Target, ferrous iron transport protein A from an unclassified Spirochaetota bacterium: MEQCMNHLSNIDGLRLTDSSSGSVVRVERFSGGEKLRDKLLSMGLLPGKDIEVISVRKNGPVIVKINDTRIVIGHGMASKIVISPVQN

Starting binder, a 126-residue nanobody: EVQLVESGGGLVQAGDSLRLSCTASGRTSSIFLMAWFRQAPGKEREFVSVILPSYGITDYADSVRGRFSISADSAKNTVYLQMNSLKPEDTAVYYCAVALGYSEIGLVEEDDMDHWGQGTQVTVSS

Computed backbone of the complex, before any changes:
Amino acid sequence: MEQCMNHLSNIDGLRLTDSSSGSVVRVERFSGGEKLRDKLLSMGLLPGKDIEVISVRKNGPVIVKINDTRIVIGHGMASKIVISPVQN
Amino acid sequence: EVQLVESGGGLVQAGDSLRLSCTASGRTSSIFLMAWFRQAPGKEREFVSVILPSYGITDYADSVRGRFSISADSAKNTVYLQMNSLKPEDTAVYYCAVALGYSEIGLVEEDDMDHWGQGTQVTVSS
């Protein structure tokens, strides 16, 4: 068992920047400060919410879709959004 | 200081194709995304398609996905909307819009666009 790599990966969790285009992911938590958390919550990025990842690119912005609204999230902010995979 | 000019609209029959163009001028290096919106008579302006030219990222409203295609020619500062298999419900004034940048996060919504073109009419008869 590859304890070291798997353990570190599980502790840090997957980030929105690690997701795949066309996938659905669940928002788990935010690793940023209070202002960043408040901004994300106001946009509908709530812990426990499933969101559709429209596009993700290496070192580029991420586009997600929530309730038919497209949200463009800069790479830095997207890297602070912890997600888990959902179906498909 | 960014100016947008749409062209390519017209009257066509259901099933036809049209290509819209949106050419940007002025300080175009600050453009982060370009989008197409449309407004049918008596309805609110709605999102159609978006492109982030520097990243090659595109998206479409569900009502046009598979029929419309957005592309960019960076050398000409022009974005195209290829509209295939047109339906009467596609009848609208089509507007090109740009957002100059999002600091960290933003919506692809009418109120979040910085500059708008004057619009071009597309009419699809049955």

The site centers on a target strand running from Thr69 to Ile73. On one side lie the helical residues Lys39, Met43 and Met77; on the other are Ile54, Ile63 and a loop containing Pro61. The nanobody lays its CDR3 loop along the strand and brings CDR2 against the Pro61 side. Numbering is sequential along each chain and follows no antibody scheme.

All structures and binding outcomes here are computed predictions, not measurements. Each variant makes one substitution in the parent sequence, the best design up to that point, and is compared with it.

## Variant 1: Glu109→Arg

The binder's Glu109, in CDR3, rests against the target's Thr69 and hydrogen bonds to it. What does reversing its charge with Glu109→Arg do?

Result: The substitution is predicted to be beneficial, and it enters the parent sequence. Arg109 makes no lasting contact with the target, while the binder's Leu107 now leans on Thr69. Removing a negative charge near the target's Asp68 may help, though the contacts alone don't establish why.

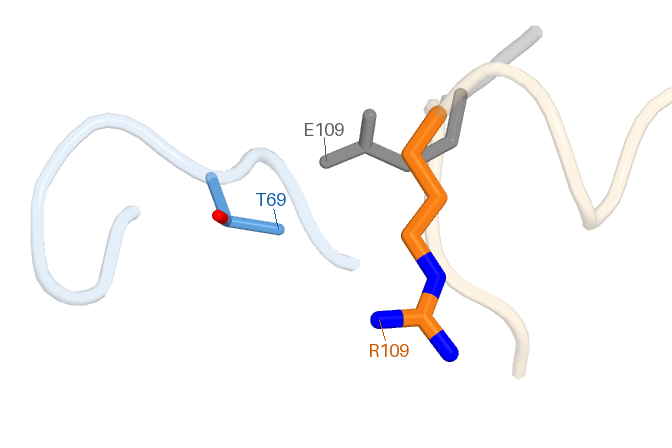
Glu109→Arg beside the target's Thr69, with the old side chain in gray, the new one in orange and target residues in blue. Each close-up shows one of several predicted models, with close polar atoms joined by dashes; the discussion ignores those that don't recur across predictions.

## Variant 2: Ile105→Val

Ile105 of CDR3 sits among the target's Lys39, Met43, Ile71, Ile73 and Met77. How does Ile105→Val, which trims away a carbon, fare in this largely hydrophobic pocket?

Result: The change is predicted to be neutral, so the parent keeps isoleucine. Valine no longer reaches Ile71 but holds the other contacts. A smaller branched side chain apparently fills enough of the pocket.

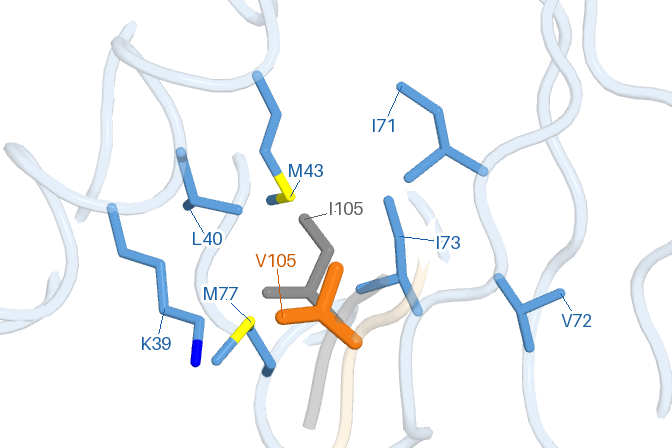
Ile105→Val among the target's Lys39, Met43, Ile71, Ile73 and Met77.

## Variant 3: Val108→Asp

The binder's Val108 forms a backbone-to-backbone hydrogen bond with the target's Arg70 and also lies against that residue. What happens when Val108→Asp puts a negative charge here?

Result: This is predicted to be strongly deleterious, and the complex can no longer be modelled with confidence. That leaves no new contacts to interpret. Valine suits an extended strand and aspartate much less so, which suggests that the backbone pairing may suffer despite the chance of a salt bridge.

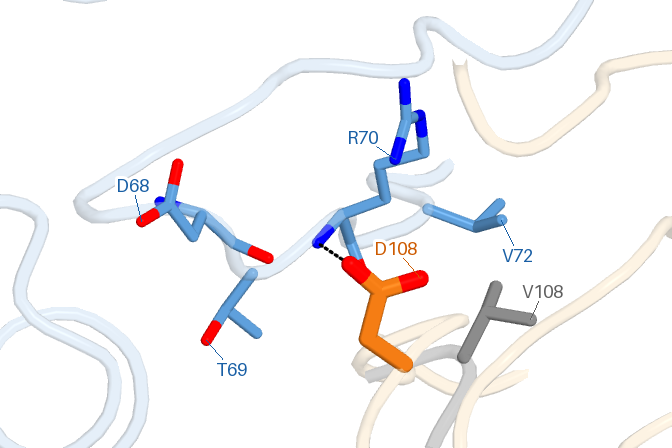
Val108→Asp with the target's Asp68, Thr69, Arg70 and Val72.

## Variant 4: Asp59→Tyr

In CDR2, Asp59 nestles against the target's Ile54 and Arg70, forming a salt bridge with the arginine. How does the interface respond to an aromatic ring, Asp59→Tyr?

Result: The prediction is strongly deleterious, with no reliable binding arrangement emerging. The ring may be too large for the space beside Ile54 and Arg70. The salt bridge goes too, but this variant cannot separate the effect of charge from that of size.

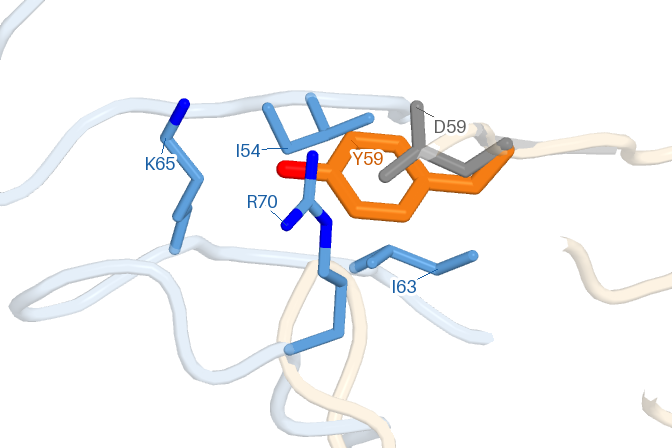
Asp59→Tyr, laid onto the earlier design's pose, with the target's Ile54, Ile63, Lys65 and Arg70.

## Variant 5: Leu52→Trp

Leu52, also in CDR2, touches the target's Pro61. What does the much larger hydrophobic surface of Leu52→Trp bring?

Result: Tryptophan is predicted to be deleterious. It meets the target's Ile63 and Val72 in place of Pro61. Elsewhere, the binder's Tyr55 settles against the target's Arg57, and the binder's Asp59 loses touch with Ile54. The bulky ring probably shifts how CDR2 sits.

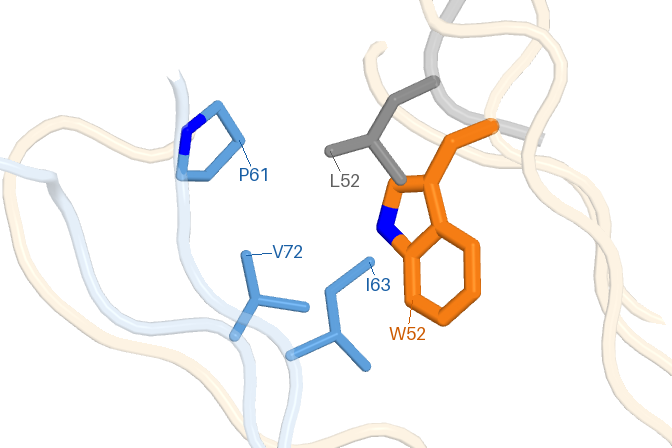
Leu52→Trp near the target's Pro61, Ile63 and Val72.

## Variant 6: Tyr55→Glu

The binder's Tyr55 covers the target's Gly60 and Pro61 and makes a backbone hydrogen bond with Arg57. With that arginine nearby, how does Tyr55→Glu fare?

Result: A deleterious effect is predicted. Glutamate keeps the hydrogen bond and the Pro61 contact but forms no salt bridge. The Gly60 contact disappears, as does the more distant one between the binder's Glu104 and the target's Met77. It is unclear whether either loss accounts for the outcome.

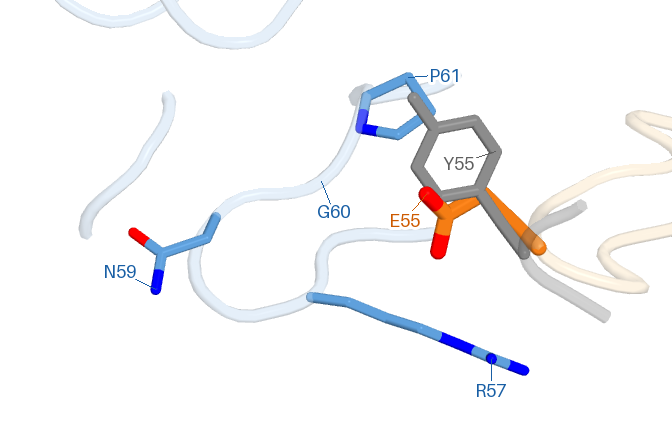
Tyr55→Glu beside the target's Arg57, Asn59, Gly60 and Pro61.

## Variant 7: Ser103→Pro

Ser103 in CDR3 has no consistent contact with the target. What follows when Ser103→Pro restricts the backbone at this point?

Result: Proline is predicted to be beneficial and is carried forward. It rests on the target's Val72, and its backbone hydrogen bonds with that of Gly74. The neighboring binder residue Tyr102 also reaches Pro61 and Gly74 and hydrogen bonds to the backbone of the target's His75. Proline plausibly holds CDR3 in a shape that suits the strand.

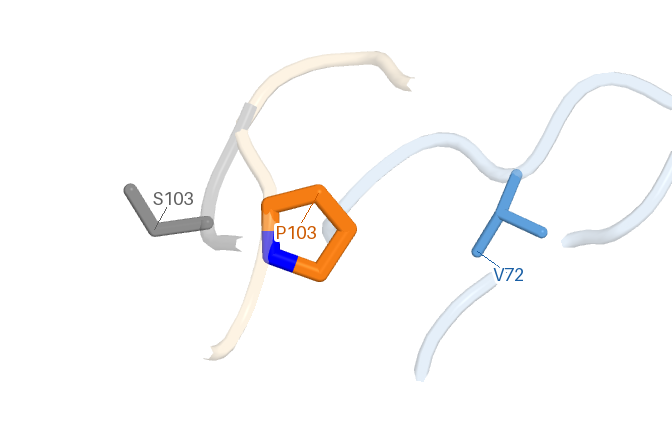
Ser103→Pro next to the target's Val72.

## Variant 8: Asp59→Trp

The binder's Asp59 still contacts the target's Ile54 and pairs with Arg70. Does a different aromatic residue, Asp59→Trp, behave like tyrosine?

Result: It too is predicted to be strongly deleterious. Tryptophan lies against the target's Ile63, Arg70 and Val72, and the binder's Leu107 gains contact with Ile71. However, the binder's Phe47, Leu52 and Ile57 come away from the target's Arg70, Ile63 and Ser55, respectively. The ring seems to make room for itself at its neighbors' expense.

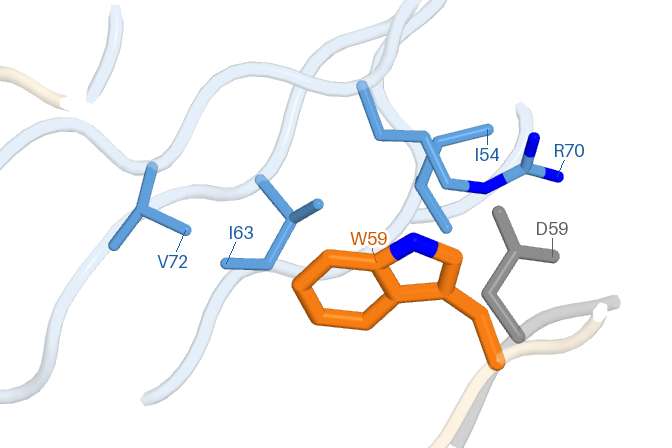
Asp59→Trp with the target's Ile54, Ile63, Arg70 and Val72.

## Variant 9: Glu104→Arg

Glu104 of CDR3 touches the target's Met77 and shares a backbone hydrogen bond with Gly74. What does the charge reversal Glu104→Arg do here?

Result: The reversal is predicted to be deleterious. Arginine retains the bond to Gly74 but leaves Met77 and comes close to the target's Lys80. The binder's Pro103 also loses its bond to Gly74, and its Ile57 slips off Ser55. Repulsion from Lys80 is a likely contributor.

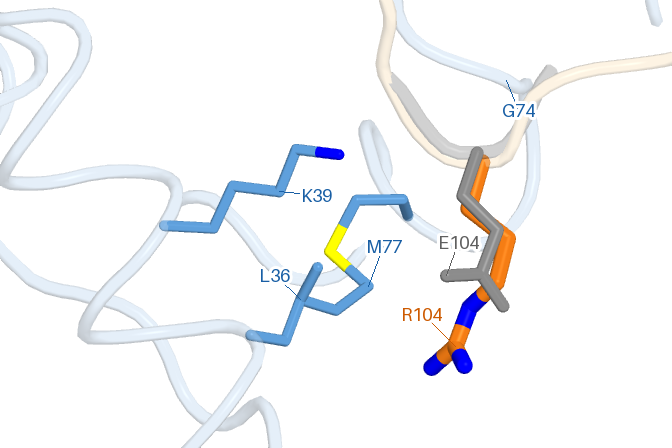
Glu104→Arg with the target's Leu36, Lys39, Gly74 and Met77.

## Variant 10: Gly106→Leu

The binder's Gly106 pairs with the target's Val72 through a backbone hydrogen bond. What is the effect of adding a side chain with Gly106→Leu?

Result: Leucine is predicted to be beneficial and joins the parent sequence. The backbone bond remains, the side chain adds no target contact, and the binder's Tyr102 lets go of Pro61, Gly74 and His75. The contacts therefore don't explain the gain. Replacing a flexible glycine may steady the extended backbone needed for pairing.

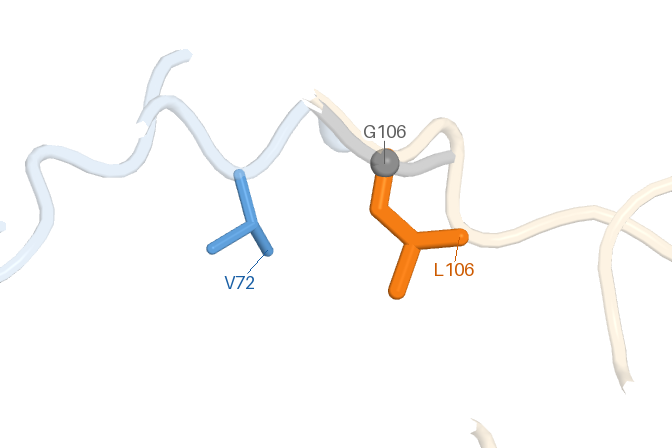
Gly106→Leu opposite the target's Val72.

## Variant 11: Ile105→Val

In the current parent, the binder's Ile105 contacts the target's Leu40 as well as Lys39, Met43, Ile71, Ile73 and Met77. How does Ile105→Val fare in this setting?

Result: The predicted effect is again neutral, and isoleucine stays. Valine retains Lys39, Met43 and Met77 but falls short of Leu40, Ile71 and Ile73. The pocket seems tolerant of slightly less complete filling.

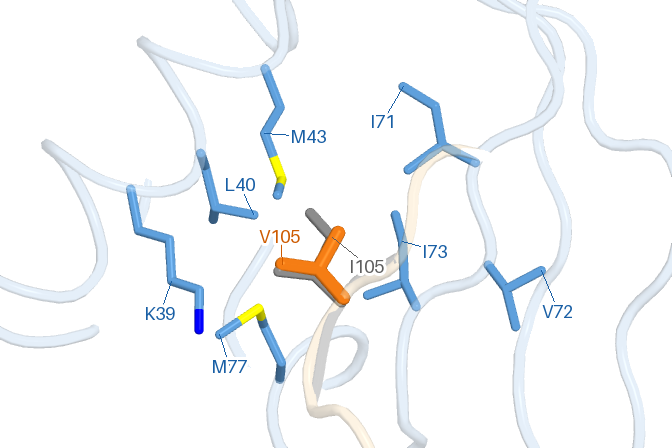
Ile105→Val among the target's Lys39, Leu40, Met43, Ile71, Ile73 and Met77.

## Variant 12: Tyr102→Phe

Tyr102 in CDR3 now has no persistent contact with the target. Does removing its hydroxyl through Tyr102→Phe matter?

Result: The swap is predicted to be neutral and is not kept. Phenylalanine likewise stays clear of the target, so the hydroxyl presumably has no interface role in this parent.

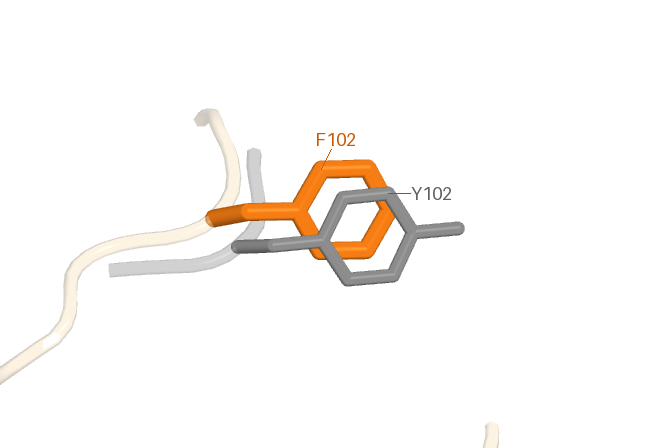
Tyr102→Phe, with no target residue close enough to be drawn.

## Variant 13: Ile57→Leu

The binder's Ile57, in CDR2, lies against the target's Ser55, Arg57 and Ile63. What does moving the side chain's branch point with Ile57→Leu do?

Result: This variant is predicted to be neutral, leaving the parent unchanged. Leucine keeps those contacts and adds the target's Val56 and Pro61. The binder's Leu52 also reaches Val72, and its Thr58 makes a backbone hydrogen bond with Ser55. Either isomer appears to suit this surface, and the extra contacts bring no evident advantage.

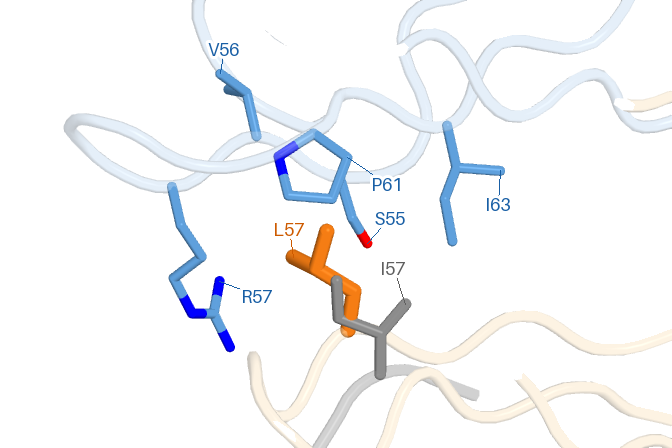
Ile57→Leu against the target's Ser55, Val56, Arg57, Pro61 and Ile63.

## Variant 14: Asp59→Ser

The binder's Asp59 retains its Ile54 contact and its salt bridge with the target's Arg70. What happens with a small, uncharged replacement, Asp59→Ser?

Result: Serine is predicted to be neutral, and aspartate remains in the parent. Ser59 hydrogen bonds to Arg70 and no longer touches Ile54. The salt bridge thus looks dispensable, which points to bulk as the likelier problem with tyrosine and tryptophan.

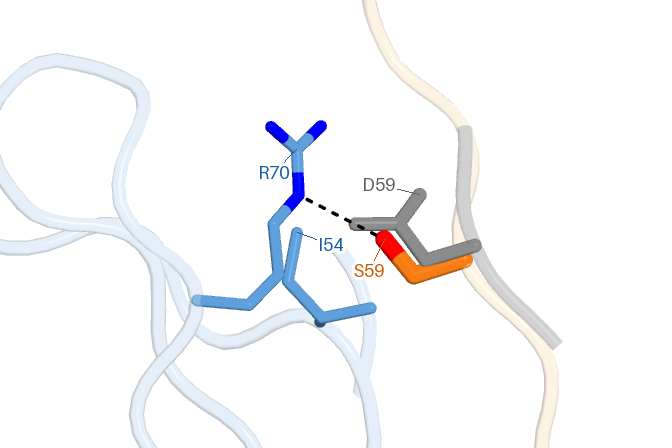
Asp59→Ser beside the target's Ile54 and Arg70.

## Variant 15: Tyr55→Asp

Tyr55 of the binder still covers the target's Gly60 and Pro61, with a backbone hydrogen bond to Arg57. How does the shorter acid in Tyr55→Asp compare?

Result: The prediction is neutral, so tyrosine stays. Like glutamate, aspartate keeps the hydrogen bond and the Pro61 contact while losing Gly60. These local contacts cannot explain why the acids fare differently; side-chain length or the changed parent may matter. The ring itself does not appear essential here.

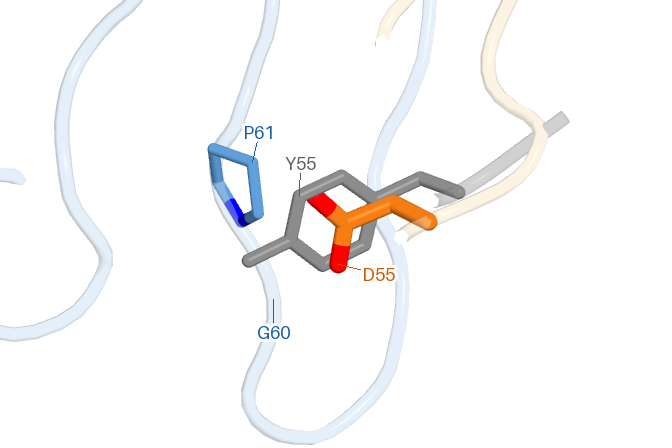
Tyr55→Asp next to the target's Gly60 and Pro61.

## Variant 16: Gly56→Trp

Gly56 in CDR2 only grazes the target's Arg57. What comes of installing the largest side chain with Gly56→Trp?

Result: The substitution is predicted to be neutral and is set aside. Trp56 makes a backbone hydrogen bond with Arg57, but its ring finds no target surface. It probably points away from the interface.

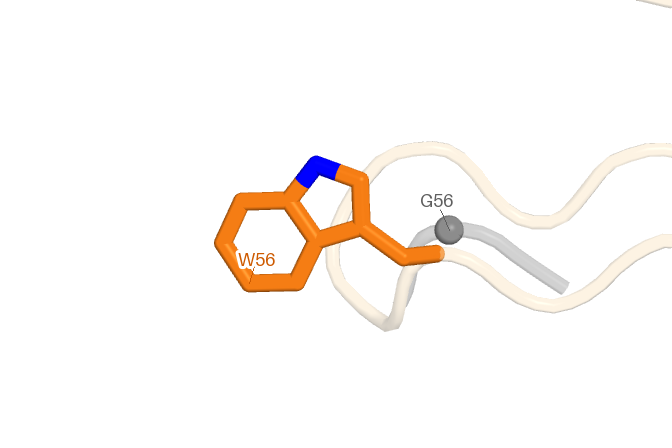
Gly56→Trp, with no target residue near enough to be shown.

## Variant 17: Gly56→Val

The binder's Gly56 remains at the fringe of the target's Arg57. Does the compact, branched side chain of Gly56→Val act differently?

Result: Valine is also predicted to be neutral, and glycine is retained. It merely brushes Arg57, as glycine does, consistent with a position whose side chain contributes little to the interface.

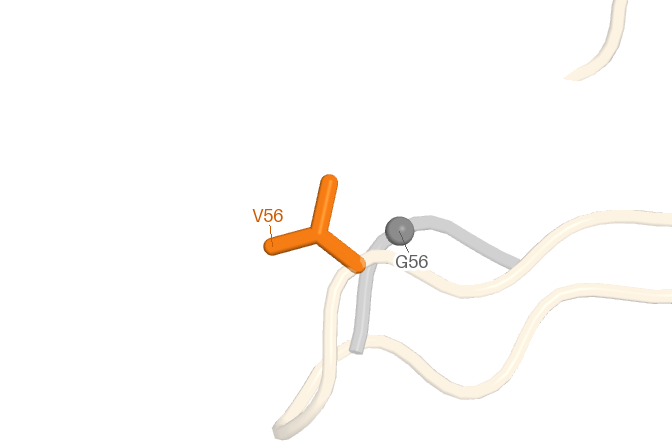
Gly56→Val, shown without target residues because none lies close enough.

## Variant 18: Leu52→Phe

The binder's Leu52 now rests on both Pro61 and Ile63 of the target. How does Leu52→Phe, with a smaller ring than tryptophan, fit?

Result: Phenylalanine is predicted to be deleterious. Like tryptophan, it contacts Ile63 and Val72 and gives up Pro61. The shared pattern suggests that leucine's shape fits beside Pro61 better than a flat, rigid ring does.

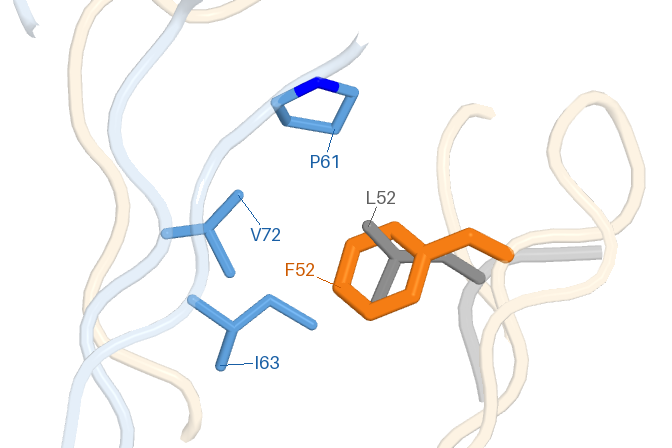
Leu52→Phe among the target's Pro61, Ile63 and Val72.

## Variant 19: Leu33→Pro

Leu33 in CDR1 makes only glancing contact with the target's Val72. What does constraining this backbone with Leu33→Pro do?

Result: The predicted effect is deleterious. Pro33 has no stable target contact. Although the binder's Leu52 gains Val72, its Phe32 loses that residue and its Ile105 loses Ile71. Proline, which lacks a backbone NH, may distort the end of CDR1 and disturb the neighboring loops.

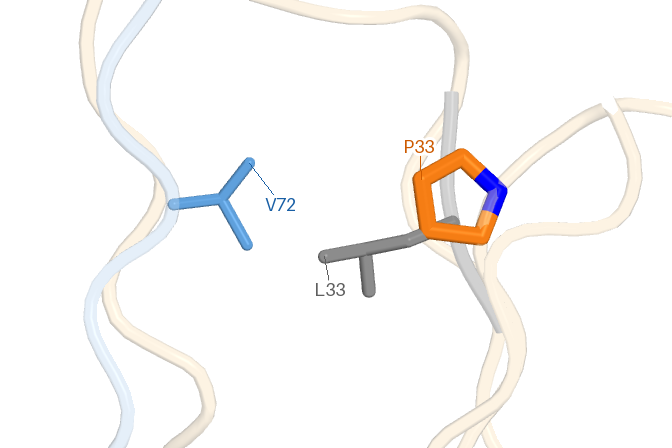
Leu33→Pro near the target's Val72.

## The final design

The best design combines Glu109→Arg, Ser103→Pro and Gly106→Leu: EVQLVESGGGLVQAGDSLRLSCTASGRTSSIFLMAWFRQAPGKEREFVSVILPSYGITDYADSVRGRFSISADSAKNTVYLQMNSLKPEDTAVYYCAVALGYPEILLVREDDMDHWGQGTQVTVSS

It is predicted to bind far better than the starting nanobody, and its interface is modelled with confidence. All three substitutions lie in CDR3, yet none of the new side chains keeps a steady target contact in the final model. They may act mainly through the loop's shape and charge.

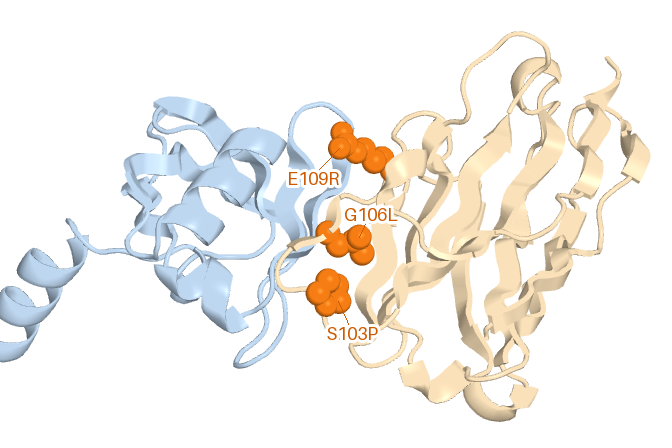
The final complex, with the target in pale blue, the binder in pale orange and the side chains that differ from the start as orange spheres.

## What this target wants

The predictions favor a CDR3 that runs along the target's strand, with the backbones of binder residues 104, 106 and 108 hydrogen bonded to Gly74, Val72 and Arg70. Proline at 103, leucine at 106, valine at 108 and arginine at 109 suit this arrangement. Position 105 takes a branched hydrophobic residue, isoleucine or valine, in the pocket by the target's Met43 and Met77, with the binder's Leu107 covering Met43 and Ile71 alongside.

In CDR2, the models favor leucine at 52 against the target's Pro61 and Ile63, isoleucine or leucine at 57, and a small polar residue such as aspartate or serine at 59, facing Arg70. Binder position 55 accepts tyrosine or aspartate, while 56 and 102 tolerate the changes tried.

The predictions argue most strongly against aromatic bulk at binder position 59 and aspartate at 108. They also disfavor aromatic rings at 52, glutamate at 55, proline at 33, and arginine at 104, where it approaches the target's Lys80.